Mutating a nanobody against ComGD

The target is competence protein ComGD from Lentilactobacillus farraginis, possibly a single domain of it: MLFLMAYLFLEGITFDWHAQTVAQTQLNILKNQPNKLKRICDKQTYNQIRKARQIKLSFTTDNQGGSGIAYYPAKINHSKYYGITLKINSEIPTKFTLVRIRYFGKH

The starting binder is a nanobody of 116 residues: EVQLVESGGGLVQAGGSLRLFCAASGFFSGNSSVAWLRQAPGKRREWVALILGPDLADYADSVKDRFTISRDNAKNTVSLQMNSLKPEDTAIYFCARKFGRGGRLWGQGTQVTVSS

The site spans a target loop from Thr61 to Gly68, strands bearing Tyr71, Pro73, Tyr81, Arg100 and Arg102, and a second loop from Phe104 to His107. At the start, the binder's CDR2 lies across the strands and second loop, while CDR3 meets the first loop. Residues are numbered sequentially along each chain, without an antibody numbering scheme.

All structures and binding effects described here are computed, not measured. Each mutant is made from, and compared with, the working design, meaning the best so far.

Mutant 1. What do Gly100Phe and Arg101Pro, neighbours in CDR3, do to binding? Result: computed binding is about unchanged, and neither is kept. Arg101's hydrogen bond to the backbone of target Ile13 gives way to nonpolar contact, with Pro101 against target Phe9 and Ile13, and Phe100 also against Phe9. Elsewhere, binder Leu50 loses touch with target Tyr71, and binder Leu56 with target Lys106. The gains and losses may cancel.

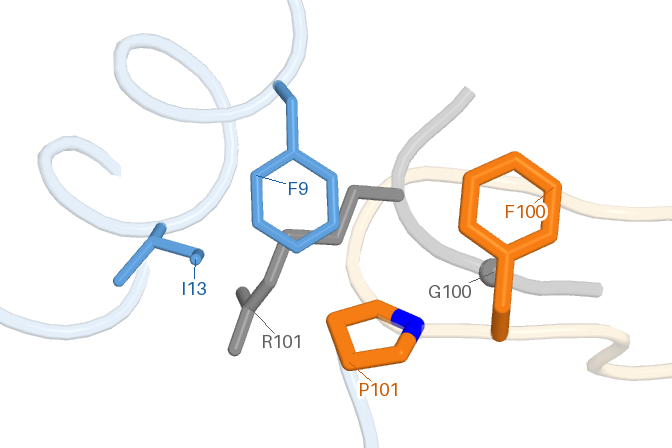
Arg101Pro and Gly100Phe near target Phe9 and Ile13, with the old binder laid onto the new pose, old side chains gray, new ones orange and target residues blue. The close-ups each come from a single predicted structure, whose polar contacts are dashed; some don't hold up in repeat predictions, and the text doesn't count them.

Mutant 2. How does Arg101Pro fare alongside Leu50Pro in CDR2? Result: the mutant ranks lower, and the model cannot place it reliably. Leu50 normally nestles against target Gln64, Tyr71, Pro73 and Phe104. Proline has less reach and lacks a backbone NH, so it could disturb both that packing and the binder's own strand.

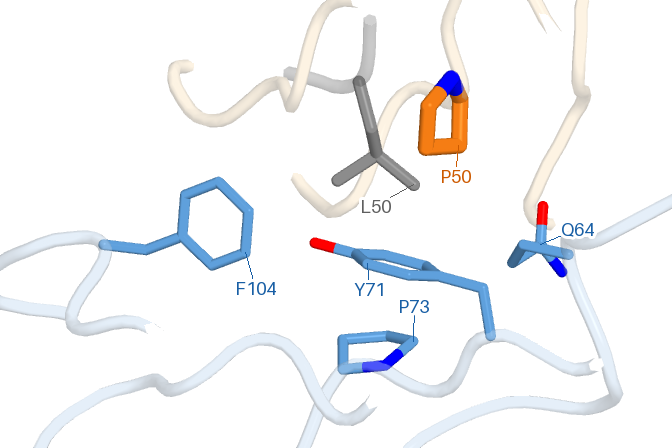
Leu50Pro with target Gln64, Tyr71, Pro73 and Phe104.

Mutant 3. What follows from Ser33Ala in CDR1 plus Gly100Phe? Result: the ranking holds roughly level, so the working design stays. Alanine cannot make serine's hydrogen bond to target Gln64, and Phe100 only grazes target Asp62, as glycine did. Target Lys106 trades contact with binder Leu56 for a salt bridge with binder Asp55. The serine's bond appears dispensable in this setting.

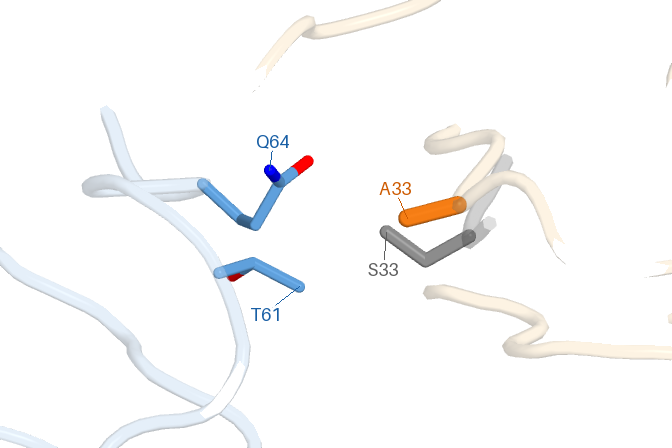
Ser33Ala with target Thr61 and Gln64.

Mutant 4. What if Gly100Phe is paired with Lys98Glu, also in CDR3? Result: the pair is predicted to weaken binding. Lys98 rests against target Asp62, so reversing its charge brings two acids together. Repulsion in this particular setting is possible, but there is no dependable pose in which to check it.

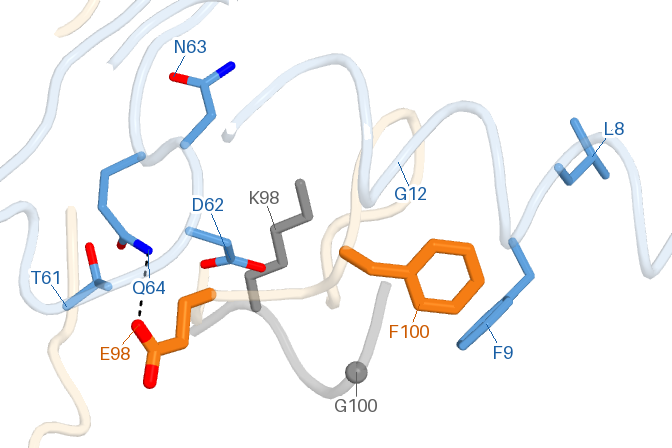
Lys98Glu and Gly100Phe with target Leu8, Phe9, Gly12 and Thr61 to Gln64.

Mutant 5. How do Leu50Lys and Lys98Glu perform together? Result: computed binding goes down, and the binder's position is uncertain. Lysine would bring a charge among the rings of target Tyr71, Pro73 and Phe104, which is usually costly without an acidic partner. Glu98 could also contribute to the drop.

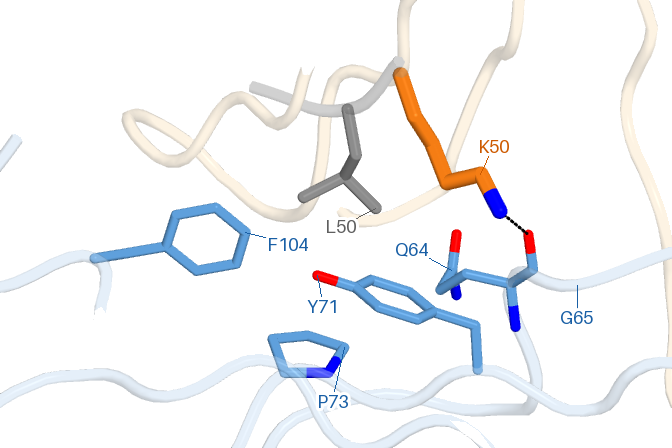
Leu50Lys with target Gln64, Gly65, Tyr71, Pro73 and Phe104.

Mutant 6. What is the effect of Asp55Leu in CDR2 with Arg104Tyr in CDR3? Result: this mutant ranks lower and yields no trustworthy pose. Binder Arg104 hydrogen-bonds to the backbone of target Gln64 and Gly65, a job for which tyrosine has fewer donors. Asp55 bonds to target His107 backbone to backbone, which leucine could in principle do too, so any cost there is harder to explain.

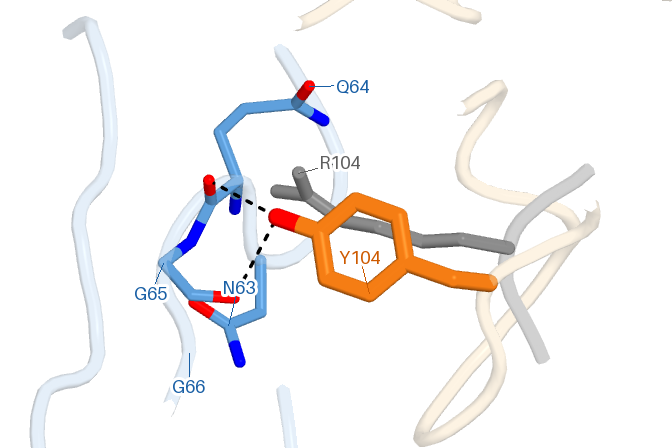
Arg104Tyr with target Asn63, Gln64, Gly65 and Gly66.

Mutant 7. Where do Leu50Val and Arg104Leu leave the design? Result: computed binding falls sharply, with no reliable placement. Valine is nonpolar but shorter than leucine and may not reach target Tyr71 and Phe104. Leucine at binder position 104 has no side-chain donors for the backbone of target Gln64 and Gly65. Either loss, or both, could be responsible.

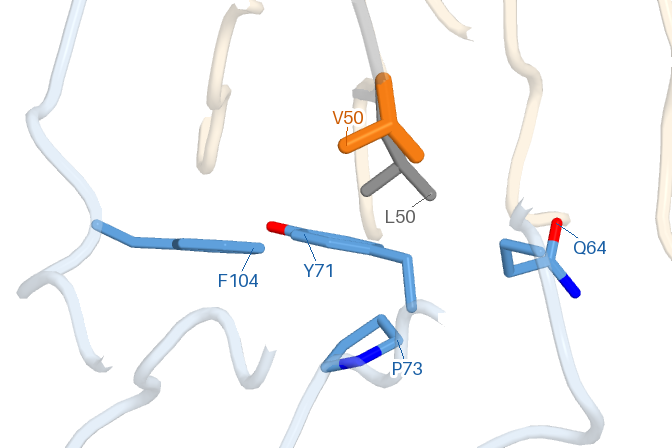
Leu50Val with target Gln64, Tyr71, Pro73 and Phe104, the mutant laid onto the earlier design's pose.

Mutant 8. What about Leu56Ile in CDR2 combined with Arg104Trp? Result: the combination is predicted to weaken binding, and its pose is unresolved. Leu56 lies against target Tyr81, Phe104 and Lys106, where isoleucine's earlier branch may fit differently. Tryptophan, like tyrosine and leucine, is probably a poor substitute for arginine's flexible, donor-rich side chain.

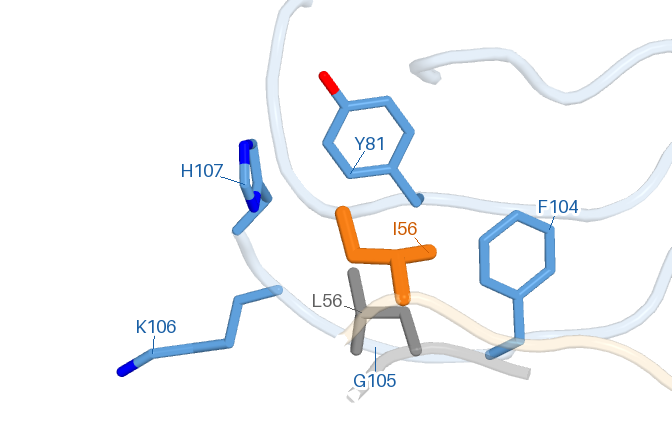
Leu56Ile with target Tyr81 and Phe104 to His107.

Mutant 9. How does binding respond to Ala35Ser in CDR1 and Leu52Tyr in CDR2? Result: the prediction hardly moves, and neither is adopted. Position 35 skims target Gln64 before and after. Tyr52 retains leucine's contact with target Tyr81, gives up Phe104, reaches Thr61 and Pro73, and hydrogen-bonds to Thr60. There seems to be room for a ring, though the new contacts bring no net benefit.

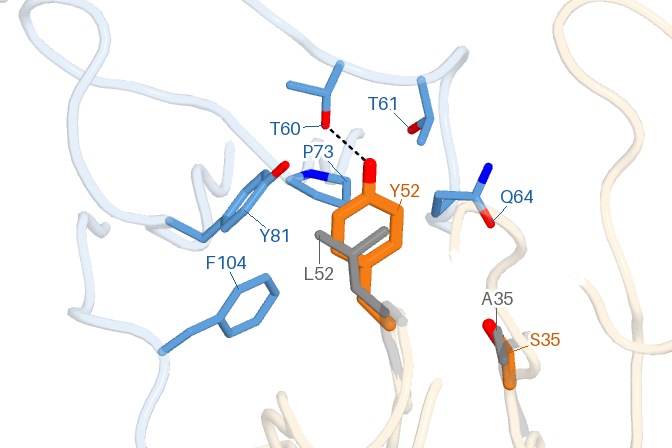
Leu52Tyr and Ala35Ser with target Thr60, Thr61, Gln64, Pro73, Tyr81 and Phe104.

Mutant 10. What comes of Ala57Tyr in CDR2 together with Arg101Pro? Result: computed binding goes up, and both mutations enter the working design. Tyr57 keeps alanine's backbone hydrogen bond to target Gly105 and extends its packing from His107 to Gly105 and Lys106. Pro101 gives up the bond to target Ile13 and finds no lasting partner, while binder Arg104 gains a bond to the backbone of target Asn63. The ring's broader coverage is a plausible cause, though proline may help by stiffening CDR3.

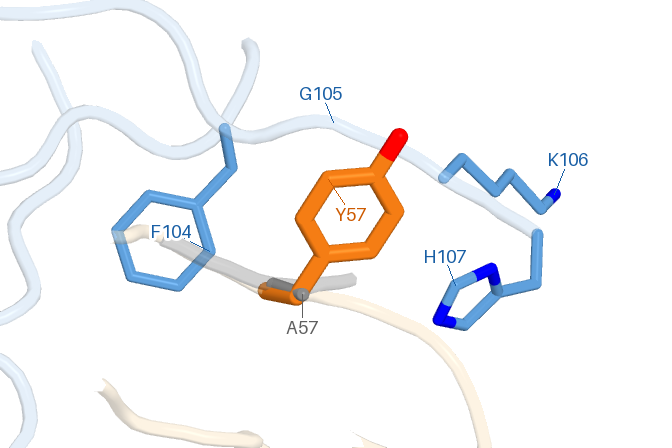
Ala57Tyr with target Phe104, Gly105, Lys106 and His107.

Mutant 11. How does the design take Tyr59Glu in CDR2 plus Lys98Glu? Result: the pair is predicted to strengthen binding, and both are carried forward. Tyr59's backbone bonded to target Arg102; Glu59's bonds to both Arg100 and Arg102, and its charge may suit this basic patch. Glu98 trades lysine's salt bridge with target Asp62 for a hydrogen bond to that residue's backbone and added contact with target Thr61, despite the like charges. Binder Arg104 loses its bond to target Asn63. Charge repulsion alone is therefore an inadequate account of mutants 4 and 5.

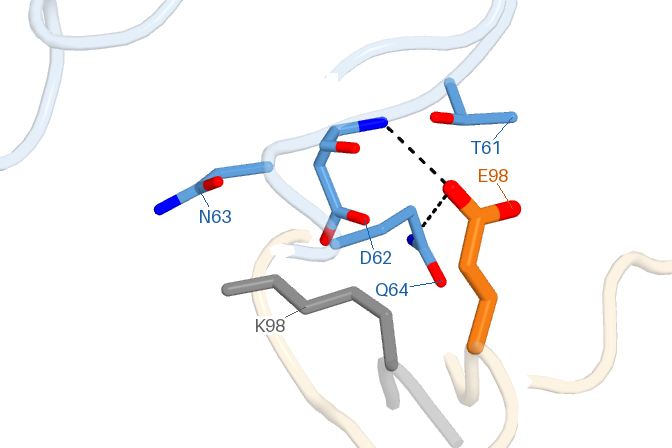
Lys98Glu with target Thr61, Asp62, Asn63 and Gln64.

Mutant 12. What do Tyr57Val and Glu98Gly change? Result: the mutant ranks far lower. Val57 only brushes target Phe104 and Gly105, losing the backbone bond and tyrosine's packing, while Gly98 makes only faint contact with target Asp62 and Gln64. Binder Leu50 regains target Pro73, but binder Asp55 and framework Ile69 lose their bonds to target His107, and binder Leu56 leaves target Lys106. The hold on the second loop appears to loosen as a whole.

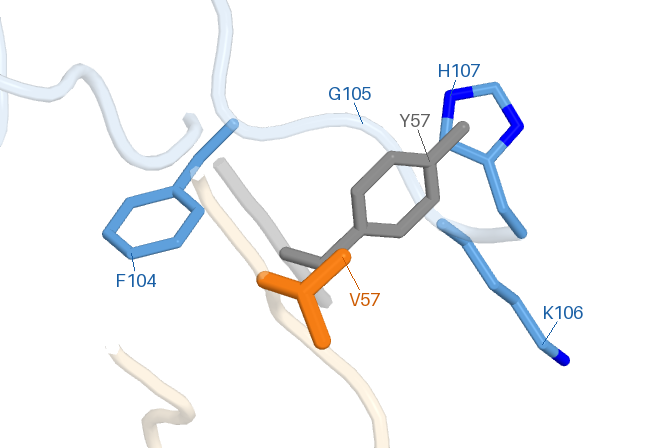
Tyr57Val with target Phe104, Gly105, Lys106 and His107.

Mutant 13. What happens with Ser29Leu in CDR1 and Gly100Phe? Result: this mutant ranks higher and becomes the working design. The contacts do not explain why. Position 29 has no steady target partner before or after, Phe100 gains only a glancing touch on target Asp62, and binder Ser33 loses its bond to target Gln64. An effect on the binder's own loop shapes is conceivable.

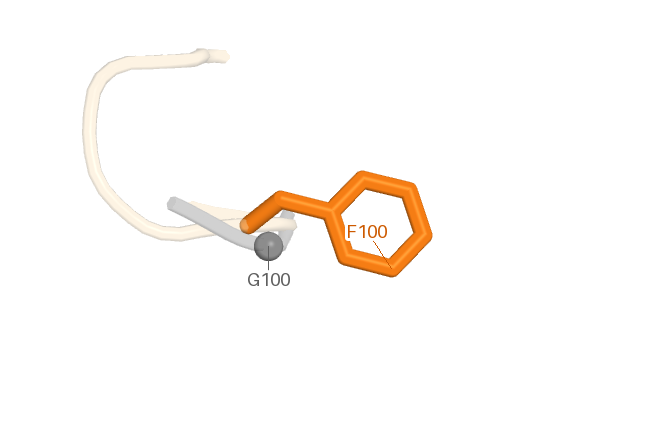
Gly100Phe, with no target residue close enough to be drawn.

Mutant 14. What do Ser32Gly in CDR1 and Pro54Asn in CDR2 bring? Result: they are predicted to weaken binding greatly. Neither original residue holds the target steadily, and Asn54 adds only a light touch on target Tyr81. Yet binder Asp55 loses its contact with target Lys106 and its bond to His107, and binder Glu98 leaves target Thr61. Both mutations add backbone freedom, which may unsettle the loops that present those residues.

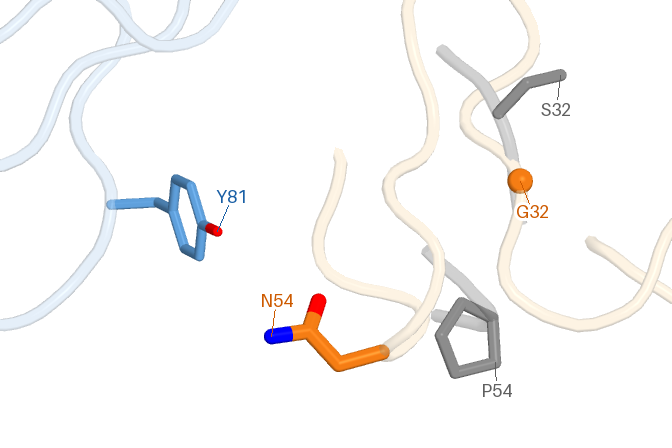
Pro54Asn and Ser32Gly with target Tyr81.

Mutant 15. How do Ser33Ala and Leu50Pro behave as a pair? Result: computed binding drops steeply, and no credible pose emerges. Ser33 now only skims target Thr61 and Gln64, whereas Leu50 sits against target Gln64, Tyr71 and Phe104. Since Ser33Ala is tolerated in mutant 3, proline is the likelier cause.

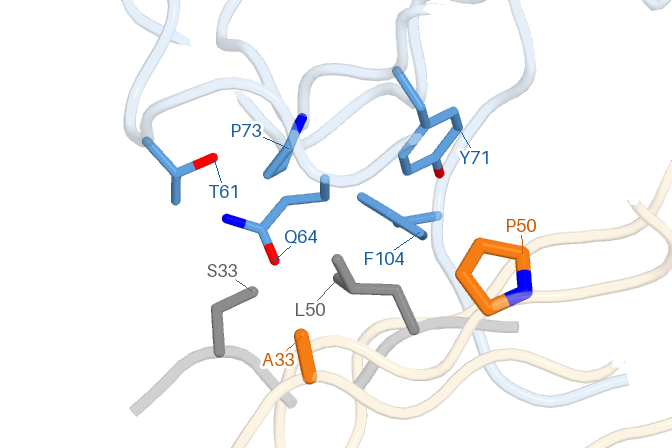
Leu50Pro and Ser33Ala with target Thr61, Gln64, Tyr71, Pro73 and Phe104.

Mutant 16. What is the outcome of Tyr57Ile with Glu59Met? Result: the design ranks much lower and cannot be positioned with confidence. Isoleucine, like valine, branches near the backbone and lacks the flat ring that covers target Gly105 to His107. Methionine could retain Glu59's backbone bond to target Arg100 but removes a negative charge from that basic region. Both may contribute.

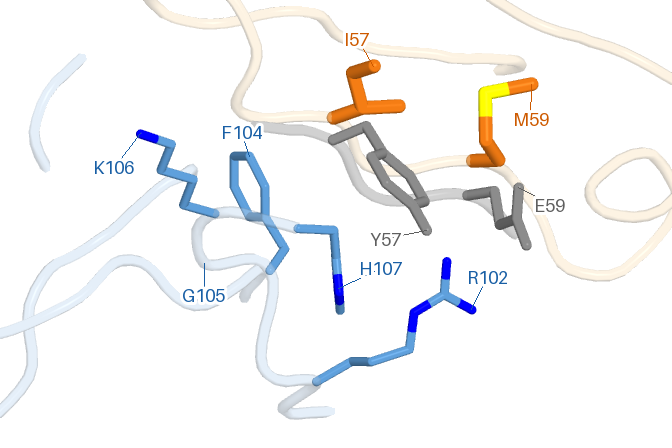
Tyr57Ile and Glu59Met with target Arg102 and Phe104 to His107.

Mutant 17. What does moving a proline within CDR2, through Leu50Pro and Pro54Asn, do? Result: predicted binding is much weaker, with the pose in doubt. The mutant removes the leucine that meets target Gln64, Tyr71 and Phe104, along with a proline that may shape the loop. Each mutation also appears in another sharply lower-ranked mutant, so their effects cannot be separated.

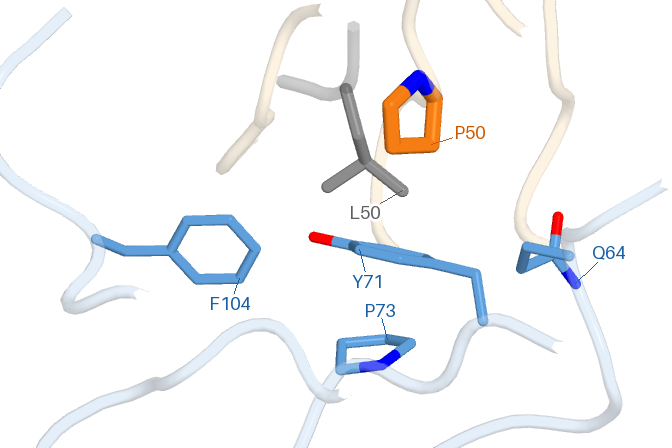
Leu50Pro with target Gln64, Tyr71, Pro73 and Phe104.

Mutant 18. How do Ser33Gln and Asp55Leu affect the design? Result: computed binding goes down by a wide margin, leaving no well-defined pose. Asp55 lies against target Lys106 and His107 and bonds to the latter's backbone; leucine removes a charge that may complement the lysine. The longer Gln33 could also crowd target Thr61 and Gln64.

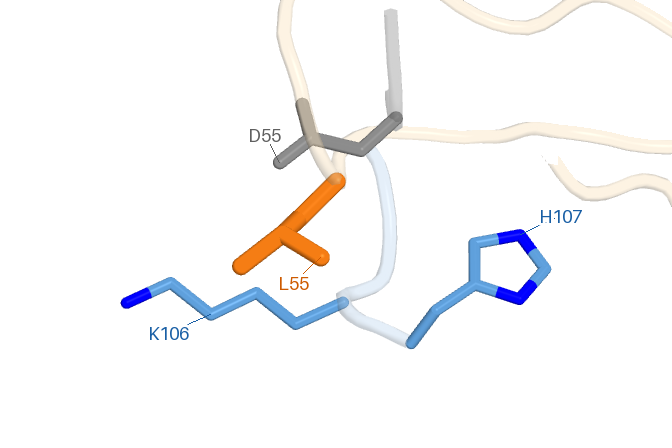
Asp55Leu with target Lys106 and His107.

The best design overall is mutant 13, carrying Ser29Leu, Ala57Tyr, Tyr59Glu, Lys98Glu, Gly100Phe and Arg101Pro. It ranks far higher than the start, and its predicted interface is moderately confident.

Its sequence is: EVQLVESGGGLVQAGGSLRLFCAASGFFLGNSSVAWLRQAPGKRREWVALILGPDLYDEADSVKDRFTISRDNAKNTVSLQMNSLKPEDTAIYFCAREFFPGGRLWGQGTQVTVSS

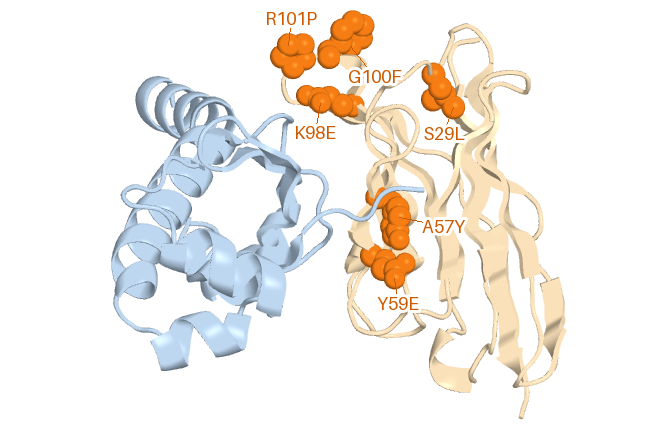
The whole final complex, with the target pale blue, the binder pale orange and side chains that differ from the start as orange spheres.

What does this target want from a binder? Because mutations always come in pairs, preferences at single positions are inferences. The predictions favor an interface led by CDR2, with leucines at binder positions 50, 52 and 56 covering target Tyr71, Tyr81 and Phe104; position 52 also accepts tyrosine. They favor Tyr57 along target Gly105 to His107, with backbone bonds from binder positions 55 and 57 securing that loop.

Acidic side chains suit the basic edge of the modelled site: binder Asp55 near target Lys106, and binder Asp58, Glu59 and Asp61 around target Arg100 and Arg102. Asp58 also hydrogen-bonds to target Tyr71, beside binder Trp47. The first target loop offers backbone partners, with Gln64 and Gly65 taken by binder Arg104, Ser67 by binder Arg45, and Asp62 by binder Glu98, whose value seems to depend on its context.

The predictions argue against proline, lysine or valine at binder position 50, valine or isoleucine at 57, leucine at 55, and aromatic or aliphatic replacements for Arg104. They also discourage loosening the loops at Ser32 and Pro54, even though neither steadily touches the target.